Minibinder design against ribosomal protein uL6

Target, arthropod large ribosomal subunit protein uL6: MKQIVTNQTVKIPEGLTVTVKSRLVTVKGPRGILKRSFKHLALDIRMVSPRLLKVEKWFGTKKELAAVRTVCSHIENMLKGVTKGYQYKMRAVYAHFPINCVITENNTVIEIRNFLGEKYIRRVKMAPGVTVTNSAKQKDELIIEGNSLEDVSRSAALIQQSTTVKNKDIRKFLDGLYVSEKTTVVQDDE

Starting minibinder, 64 residues: PTLEEIFDFFLEQLEEPYPEIEILDEGMIYLNGEEVGYAIFRYKGKKYLLFFFESGRIYPKELQ

Here is the predicted structure of the unmutated complex.
């Protein structure tokens, strides 16, 4: 059963600029600019005012109406990204061989060494705009930062997947790098 | 985050690459004055005890 119309709005905080052209959403804020296309979705995205964005679908199926909520969530994530940024922390987990992480290429490449005692060096490149560093406060912890939630999340996932173990030995297949915290780069006074 | 939250997230992340793992019990205990995560799980017909330390070090041991 199709519904006549479903819509949802996103409020734009003061200090941020959002423009929409043909379902290409551009968000500008203190940390930079993010662009994302929603042209793969048959829905309307428009600015009602400089402070209010609306996503709307007429005569939609349940799946199409769920897309309205999803698009709004993605746009809200973009607003947060250009304001506060995204930060994932990852922890090394190992039974016997400590994992050695070397950061190169201006914080855009991580080399994963001594994984399971292997001499093979795993290299993972961060998505554009994403950086990786070793934590100053916590040993065996990585900090992955960027403005795009999707790019930060994907970069962390690639790091975790780089230590995929094919052996079924329990002492080996649990070792790896795992996400331990999802937070923001800019944190308000707490 | 707390060690318990880190441990829970670690266990959750194992489910996707290793769907054969069946968690039978999990929780937090004190071992020699240190808070430690533990799990009892079944994998390919065998039971295992896993300790998870704040440092990220683990200690897996077969129970059977």
């Amino acid at each position: 059963m199709k519904q006549i119309v479903t819509n949802q709005t996103v409020k734009i905080p003061e200090g941020l600029t959002v423009t929409v052209k043909s379902r290409l959403v551009t968000v500008k804020g203190p940390r930079g600019i993010l662009k994302r296309s929603f042209k793969h979705l048959a829905l309307d995205i428009r600015m009602v005012s400089p402070r209010l964005l609306k996503v709307e679908k007429w005569f939609g199926t349940k799946k199409e109406l769920a897309a309205v909520r999803t698009v709004c969530s993605h746009i809200e994530n973009m607003l947060k990204g250009v304001t506060k940024g995204y930060q994932y922390k990852m922890r090394a987990v190992y039974a016997h061989f400590p994992i050695n992480c070397v950061i190169t290429e201006n914080n855009t490449v991580i080399e994963i060494r001594n994984f399971l005692g292997e001499k093979y060096i795993r290299r993972v490149k961060m998505a554009p705009g994403v950086t990786v560093t070793n934590s100053a406060k916590q040993k065996d912890e990585l900090i992955i930062e960027g403005n795009s939630l999707e790019d930060v999340s994907r970069s962390a996932a690639l790091i975790q997947q780089s230590t995929t173990v094919k052996n079924k030995d329990i002492r080996k297949f649990l070792d790896g790098l795992y996400v331990s915290e999802k937070t923001t780069v800019v944190q308000d006074d707490e | 985050p707390t060690l318990e939250e880190i441990f829970d997230f670690f266990l959750e992340q194992l489910e996707e690459p290793y769907p054969e793992i069946e968690i039978l019990d999990e929780g937090m205990i004190y071992l020699n004055g240190e808070e430690v995560g533990y799990a009892i799980f079944r994998y390919k017909g065998k039971k295992y005890l896993l300790f998870f330390f704040e440092s990220g070090r683990i200690y897996p041991k077969e129970l059977q």

The site comprises the target's strands around Val93 and Tyr178 and a loop bearing Ile170, Phe173 and Leu174. The binder covers it with a helix and a sheet, one strand pairing with target Tyr94. All structures, and all verdicts on whether binding rises or falls, are computed rather than measured. Replacements always refer to the binder, and each mutant is built from and compared with the current lead, initially the starting design.

The first mutant combines Tyr18Leu and Phe52Glu. Tyr18 rests on target Phe173 and hydrogen-bonds to its backbone, while Phe52 touches target Val93. In this model, the pair appears to leave the binder worse at binding. No reliable pose emerges. Leucine cannot make the side-chain hydrogen bond, and glutamate puts charge against a nonpolar surface; either could be responsible.

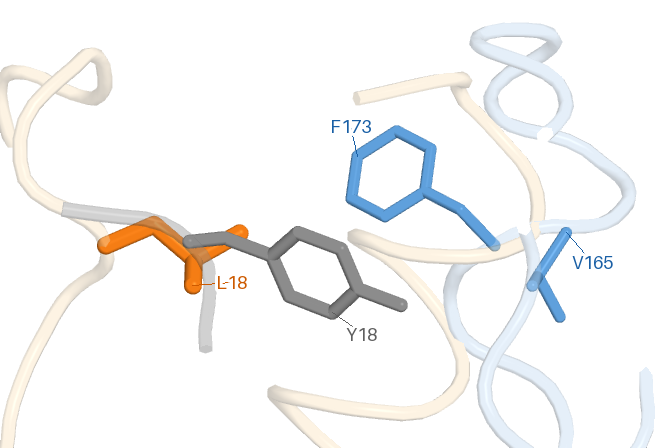
Tyr18Leu overlaid near target Val165 and Phe173, with the old side chain gray, the new orange and target residues blue. Each close-up shows one of several predicted models, with close polar atoms joined by dashes; the discussion ignores those that don't recur across predictions.

Tyr18Val with Arg57Trp changes the same tyrosine and an arginine that lies against target Tyr94 and bonds to the Ala95 backbone. Predicted binding is diminished, and the placement is uncertain. Lost hydrogen bonds at either position are a plausible cause.

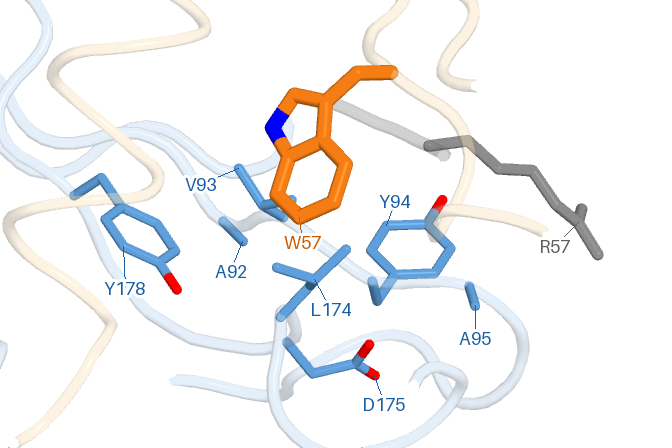
Arg57Trp overlaid near target Tyr94 and Ala95.

Next come Ile6Val, Tyr18Phe, Tyr48Phe and Ile58Ser. Ile6, Tyr18 and Tyr48 touch target Ser180, Phe173 and Ile170 respectively; Ile58 pairs with Tyr94 and nestles among Val93, Ala95 and Leu174. According to the prediction, this set makes the binder far worse at holding the target. Without a dependable pose, one suspect is the small, polar Ser58, which would underfill a hydrophobic patch.

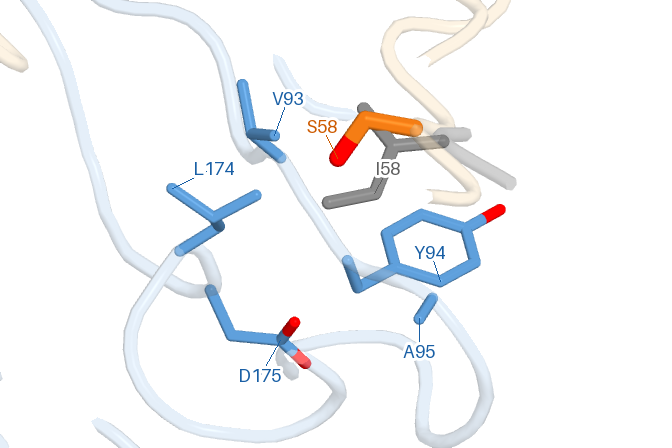
Ile58Ser overlaid near target Val93, Ala95 and Leu174.

Ser55Trp and Pro60Ile replace a serine grazing target Ala92 and Asp140 and a proline touching Ile170 and Arg171. With these introduced, predicted affinity falls sharply. The model cannot settle on a complex; added bulk or the loss of proline's rigidity may be the cause.

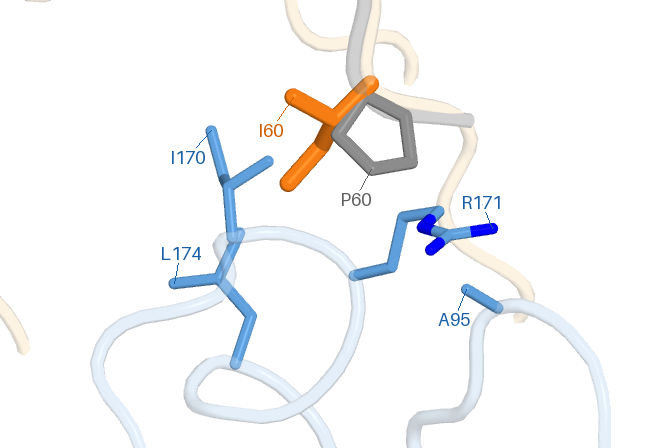
Pro60Ile overlaid near target Ile170 and Arg171.

Pro1Arg and Pro17Gln replace one proline touching target Glu181 and another, in the helix, with no steady target contact. Of the current lead and this mutant, the better predicted binder is the mutant, which becomes the lead. Arg1 still touches Glu181 and Gln17 hydrogen-bonds to target Gln160, although binder Leu50 loses Leu174. The new bond, or a more regular helix without proline, may help.

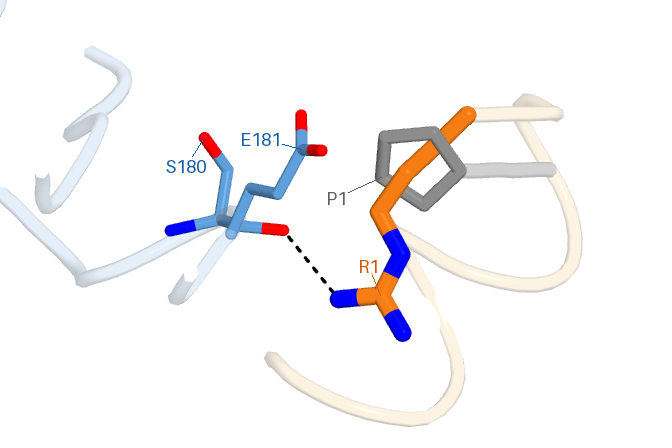
Pro1Arg beside target Ser180 and Glu181.

Gln13Thr is paired with Gly56Asn. Gln13 lies on target Tyr178 and Val179 and bonds to the latter's backbone; Gly56 pairs backbone to backbone with Tyr94. The modelled binder appears worse at binding, with no trustworthy pose. Threonine may be too short for the bond, and asparagine may crowd the strand pairing.

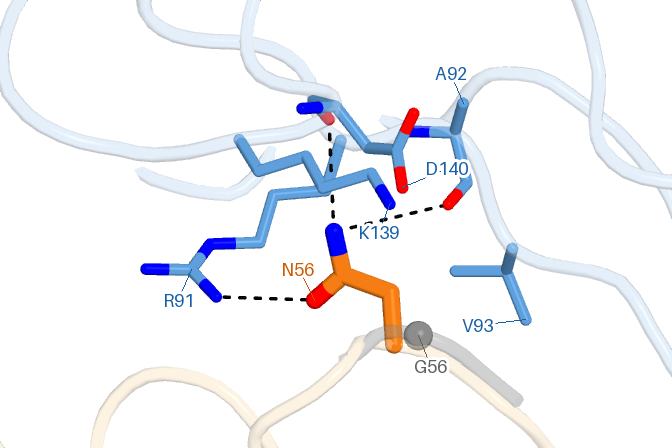
Gly56Asn near target Arg91, Ala92 and Val93.

Tyr43Ile and Ser55Trp alter a tyrosine on target Phe173 and the serine skimming Arg91, Ala92, Tyr94 and Asp140. Computed binding is diminished. Ile43 keeps Phe173, and Trp55 reaches target Arg91, Val93, Tyr178 and Ser180. Binder Gln13 trades its bond to Val179 for one to Gln160, Tyr18 gains Thr164 and Val165, and Glu54 loses its bond to Arg91. The tryptophan may shift the binder, offsetting the added contacts.

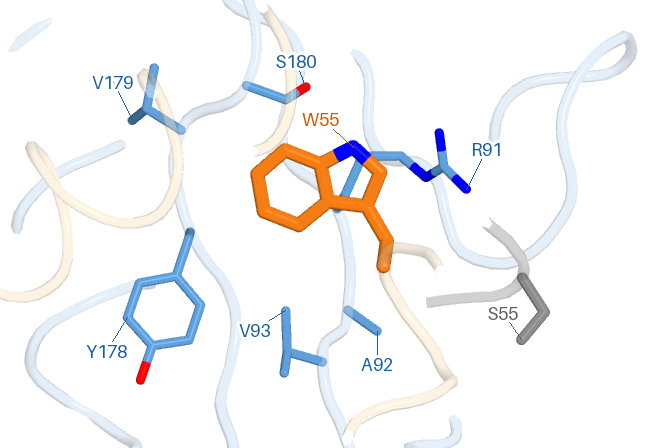
Ser55Trp near target Arg91, Val93 and Tyr178, with the old binder overlaid on the new pose.

Another mutant carries Phe9Pro, Leu14Arg, Glu54Gln and Arg57Val. Phe9 touches target Val179, Ser180 and Lys182, and Leu14 touches Leu174 and Tyr178; Glu54 and Arg57 bond to Arg91 and Ala95. The prediction makes this binder worse at holding the target. It adopts a different pose, where Val57 just brushes Ser180 and the other new residues make no lasting contact. Proline probably disturbs the helix, and arginine suits the nonpolar patch poorly.

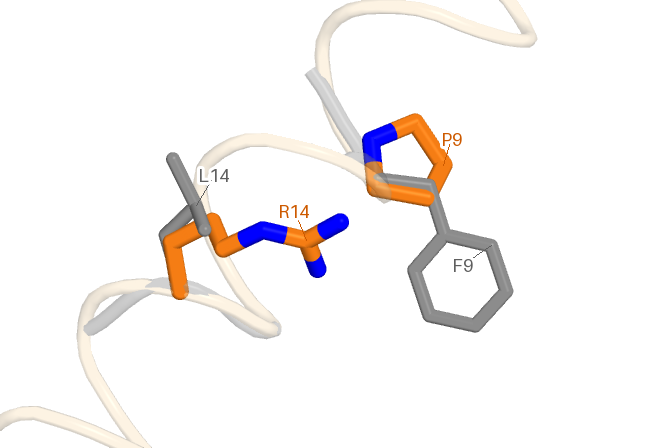
Phe9Pro and Leu14Arg, with the old binder overlaid on the new pose.

Arg1Lys and Gln17His change the residues contacting target Glu181 and Gln160. With both introduced, expected affinity falls. Lys1 keeps Glu181 and His17 bonds to target Thr164 instead, but binder Gln13 loses its hold on Tyr178 and Val179, which may be the real cost.

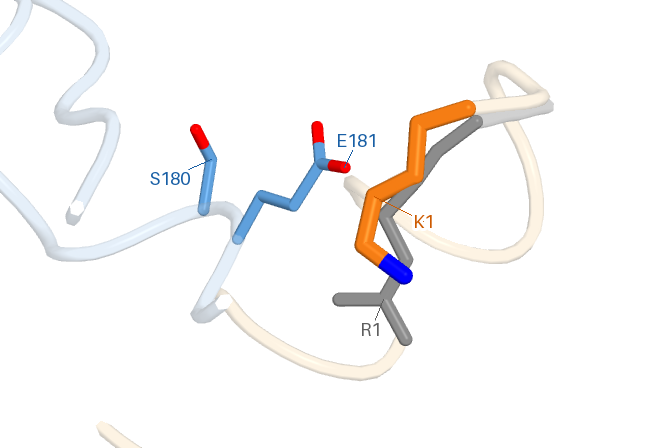
Arg1Lys beside target Ser180 and Glu181.

Phe9Tyr, Gln13Met and Ile58Val alter the helix contacts with target Tyr178 to Ser180 and the strand contact between Val93 and Leu174. The current lead is by far the better predicted binder. The mutant has no convincing pose. Methionine gives up glutamine's hydrogen bond and valine fills less space, so both regions may suffer.

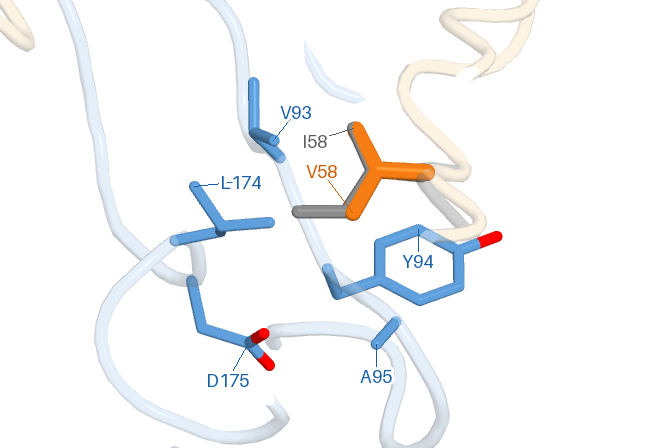
Ile58Val near target Val93, Ala95 and Leu174.

Phe9Met, Leu14Val and Tyr18Arg replace residues lying on target Val179, Leu174 and Phe173 respectively. In this model, they appear to leave the binder far better at binding, and the mutant becomes the lead. Met9 keeps Val179 and Ser180, and Val14 keeps Leu174 and Tyr178. Arg18 rests on Phe173 and bonds to the target's Val165 backbone, while binder Gln13 takes over the Gln160 bond from Gln17. Arginine can both pack and donate hydrogen bonds, unlike the leucine, valine and phenylalanine tried here, but a better fit of the slimmer helix residues could equally explain the gain.

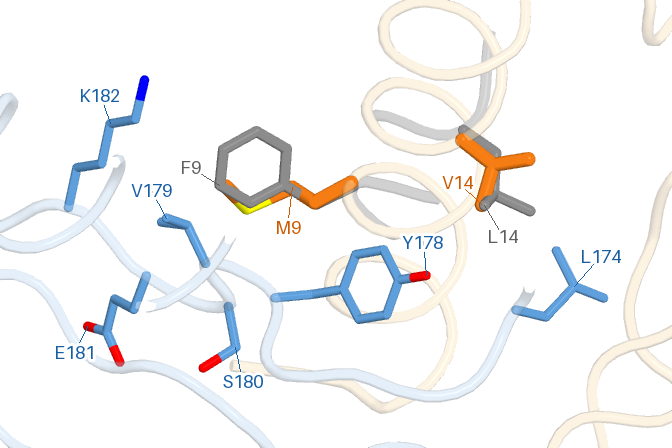
Phe9Met and Leu14Val near target Leu174, Tyr178, Val179 and Ser180.

Arg1Pro, Thr2Ser, Lys44Arg and Phe51Leu follow. Of the old residues, only Arg1 steadily touches the target, at Glu181. Predicted binding is enhanced, and this mutant becomes the lead. Pro1 keeps Glu181, Ser2 and Leu51 make no steady contact, and Arg44 packs against target Lys168 despite their like charges. Binder Arg18 adds a bond to the Asn167 backbone, which may help, though the contacts do not clearly explain the result.

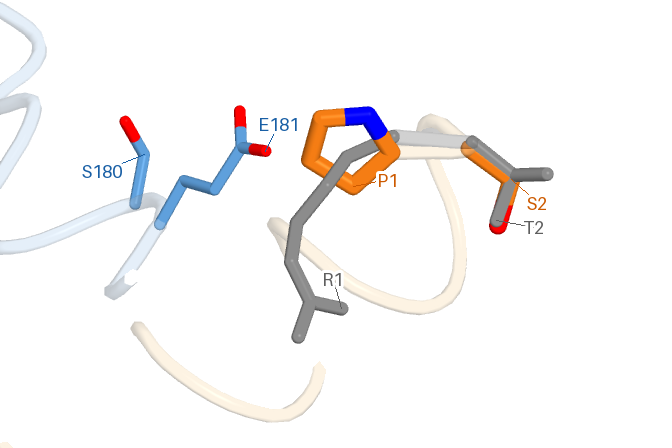
Arg1Pro and Thr2Ser near target Ser180 and Glu181.

Phe10Tyr and Gly56Ser change the ring lying on target Val93 and Tyr178 and the glycine paired with Tyr94. According to the prediction, they make the binder much worse at holding the target, and its position is unresolved. A buried hydroxyl at 10 or crowding at 56 could be responsible.

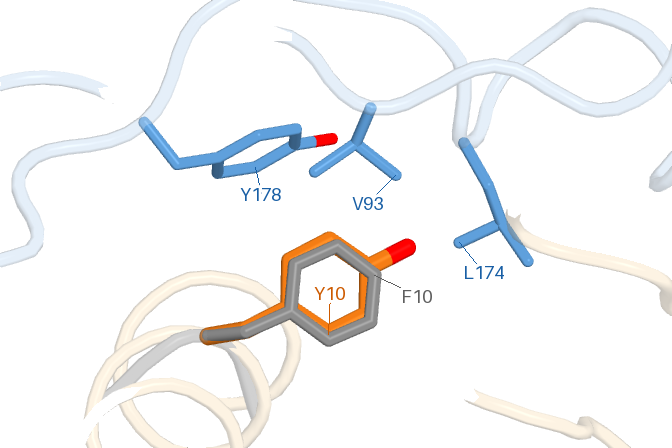
Phe10Tyr overlaid near target Val93, Leu174 and Tyr178.

Phe10Tyr and Gly56Ser are also combined with Phe52Tyr, at the other ring touching target Val93. Modelled affinity falls steeply, without a credible pose. The extra hydroxyl offers no rescue, and its own effect cannot be separated.

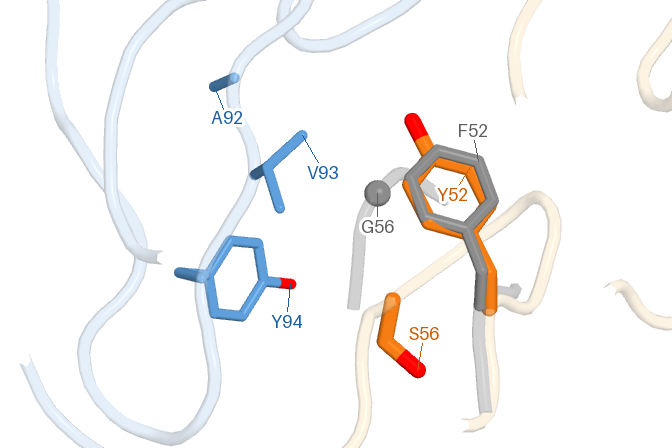
Gly56Ser and Phe52Tyr overlaid near target Ala92, Val93 and Tyr94.

Glu26Lys joins Gly56Ser, pairing a position without steady target contact with the glycine against Tyr94. The current lead is much the better predicted binder, and the mutant cannot be placed reliably. Every mutant lacking Gly56 fares worse, suggesting there is no room for a side chain, although that replacement is never tested alone.

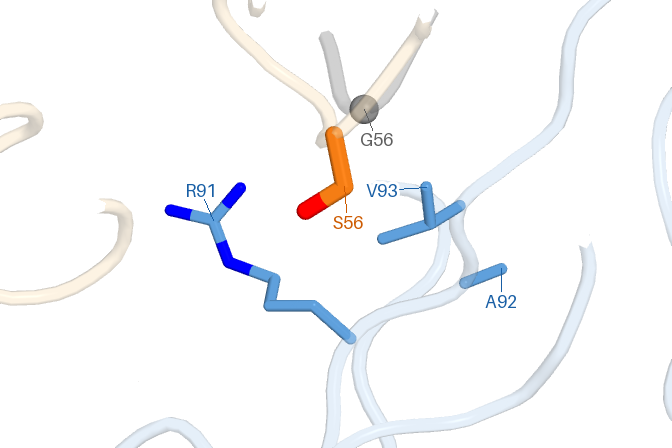
Gly56Ser overlaid near target Arg91, Ala92 and Val93.

The best design overall carries Thr2Ser, Phe9Met, Leu14Val, Pro17Gln, Tyr18Arg, Lys44Arg and Phe51Leu. It has a confidently modelled interface and is predicted to bind far better than the start.

Final sequence: PSLEEIFDMFLEQVEEQRPEIEILDEGMIYLNGEEVGYAIFRYRGKKYLLLFFESGRIYPKELQ

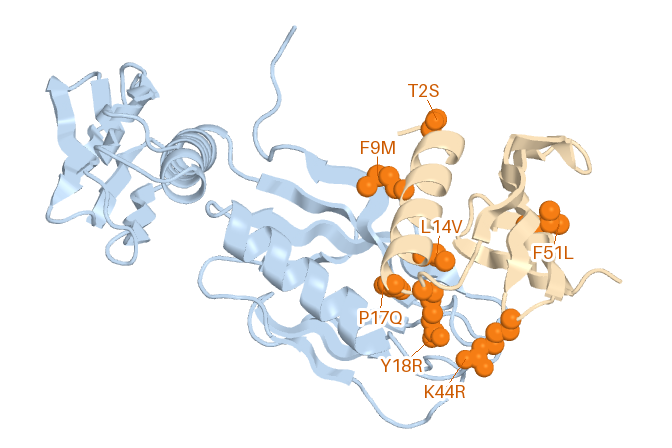
The final complex, with the target pale blue, the binder pale orange and side chains differing from the start as orange spheres.

The predictions favor a binder that pairs a strand with target Tyr94, using glycine at 56 and isoleucine at 58, and covers target Val93, Leu174 and Tyr178 with nonpolar side chains such as Phe10, Val14 and Phe52. Methionine at 9 suits target Val179, and binder Ile21, Phe41, Tyr43 and Tyr48 cover Ile170 and Phe173. Around this core they favor long hydrogen-bonding side chains: Gln13 for target Gln160 and Val179, Arg18 for the Val165 and Asn167 backbone, and Arg57 for Ala95. They disfavor a side chain at 56, tryptophan at 55, a smaller residue at 58, proline within the helix, and charges or hydroxyls on the nonpolar face. Because replacements always come in groups, each preference remains an inference.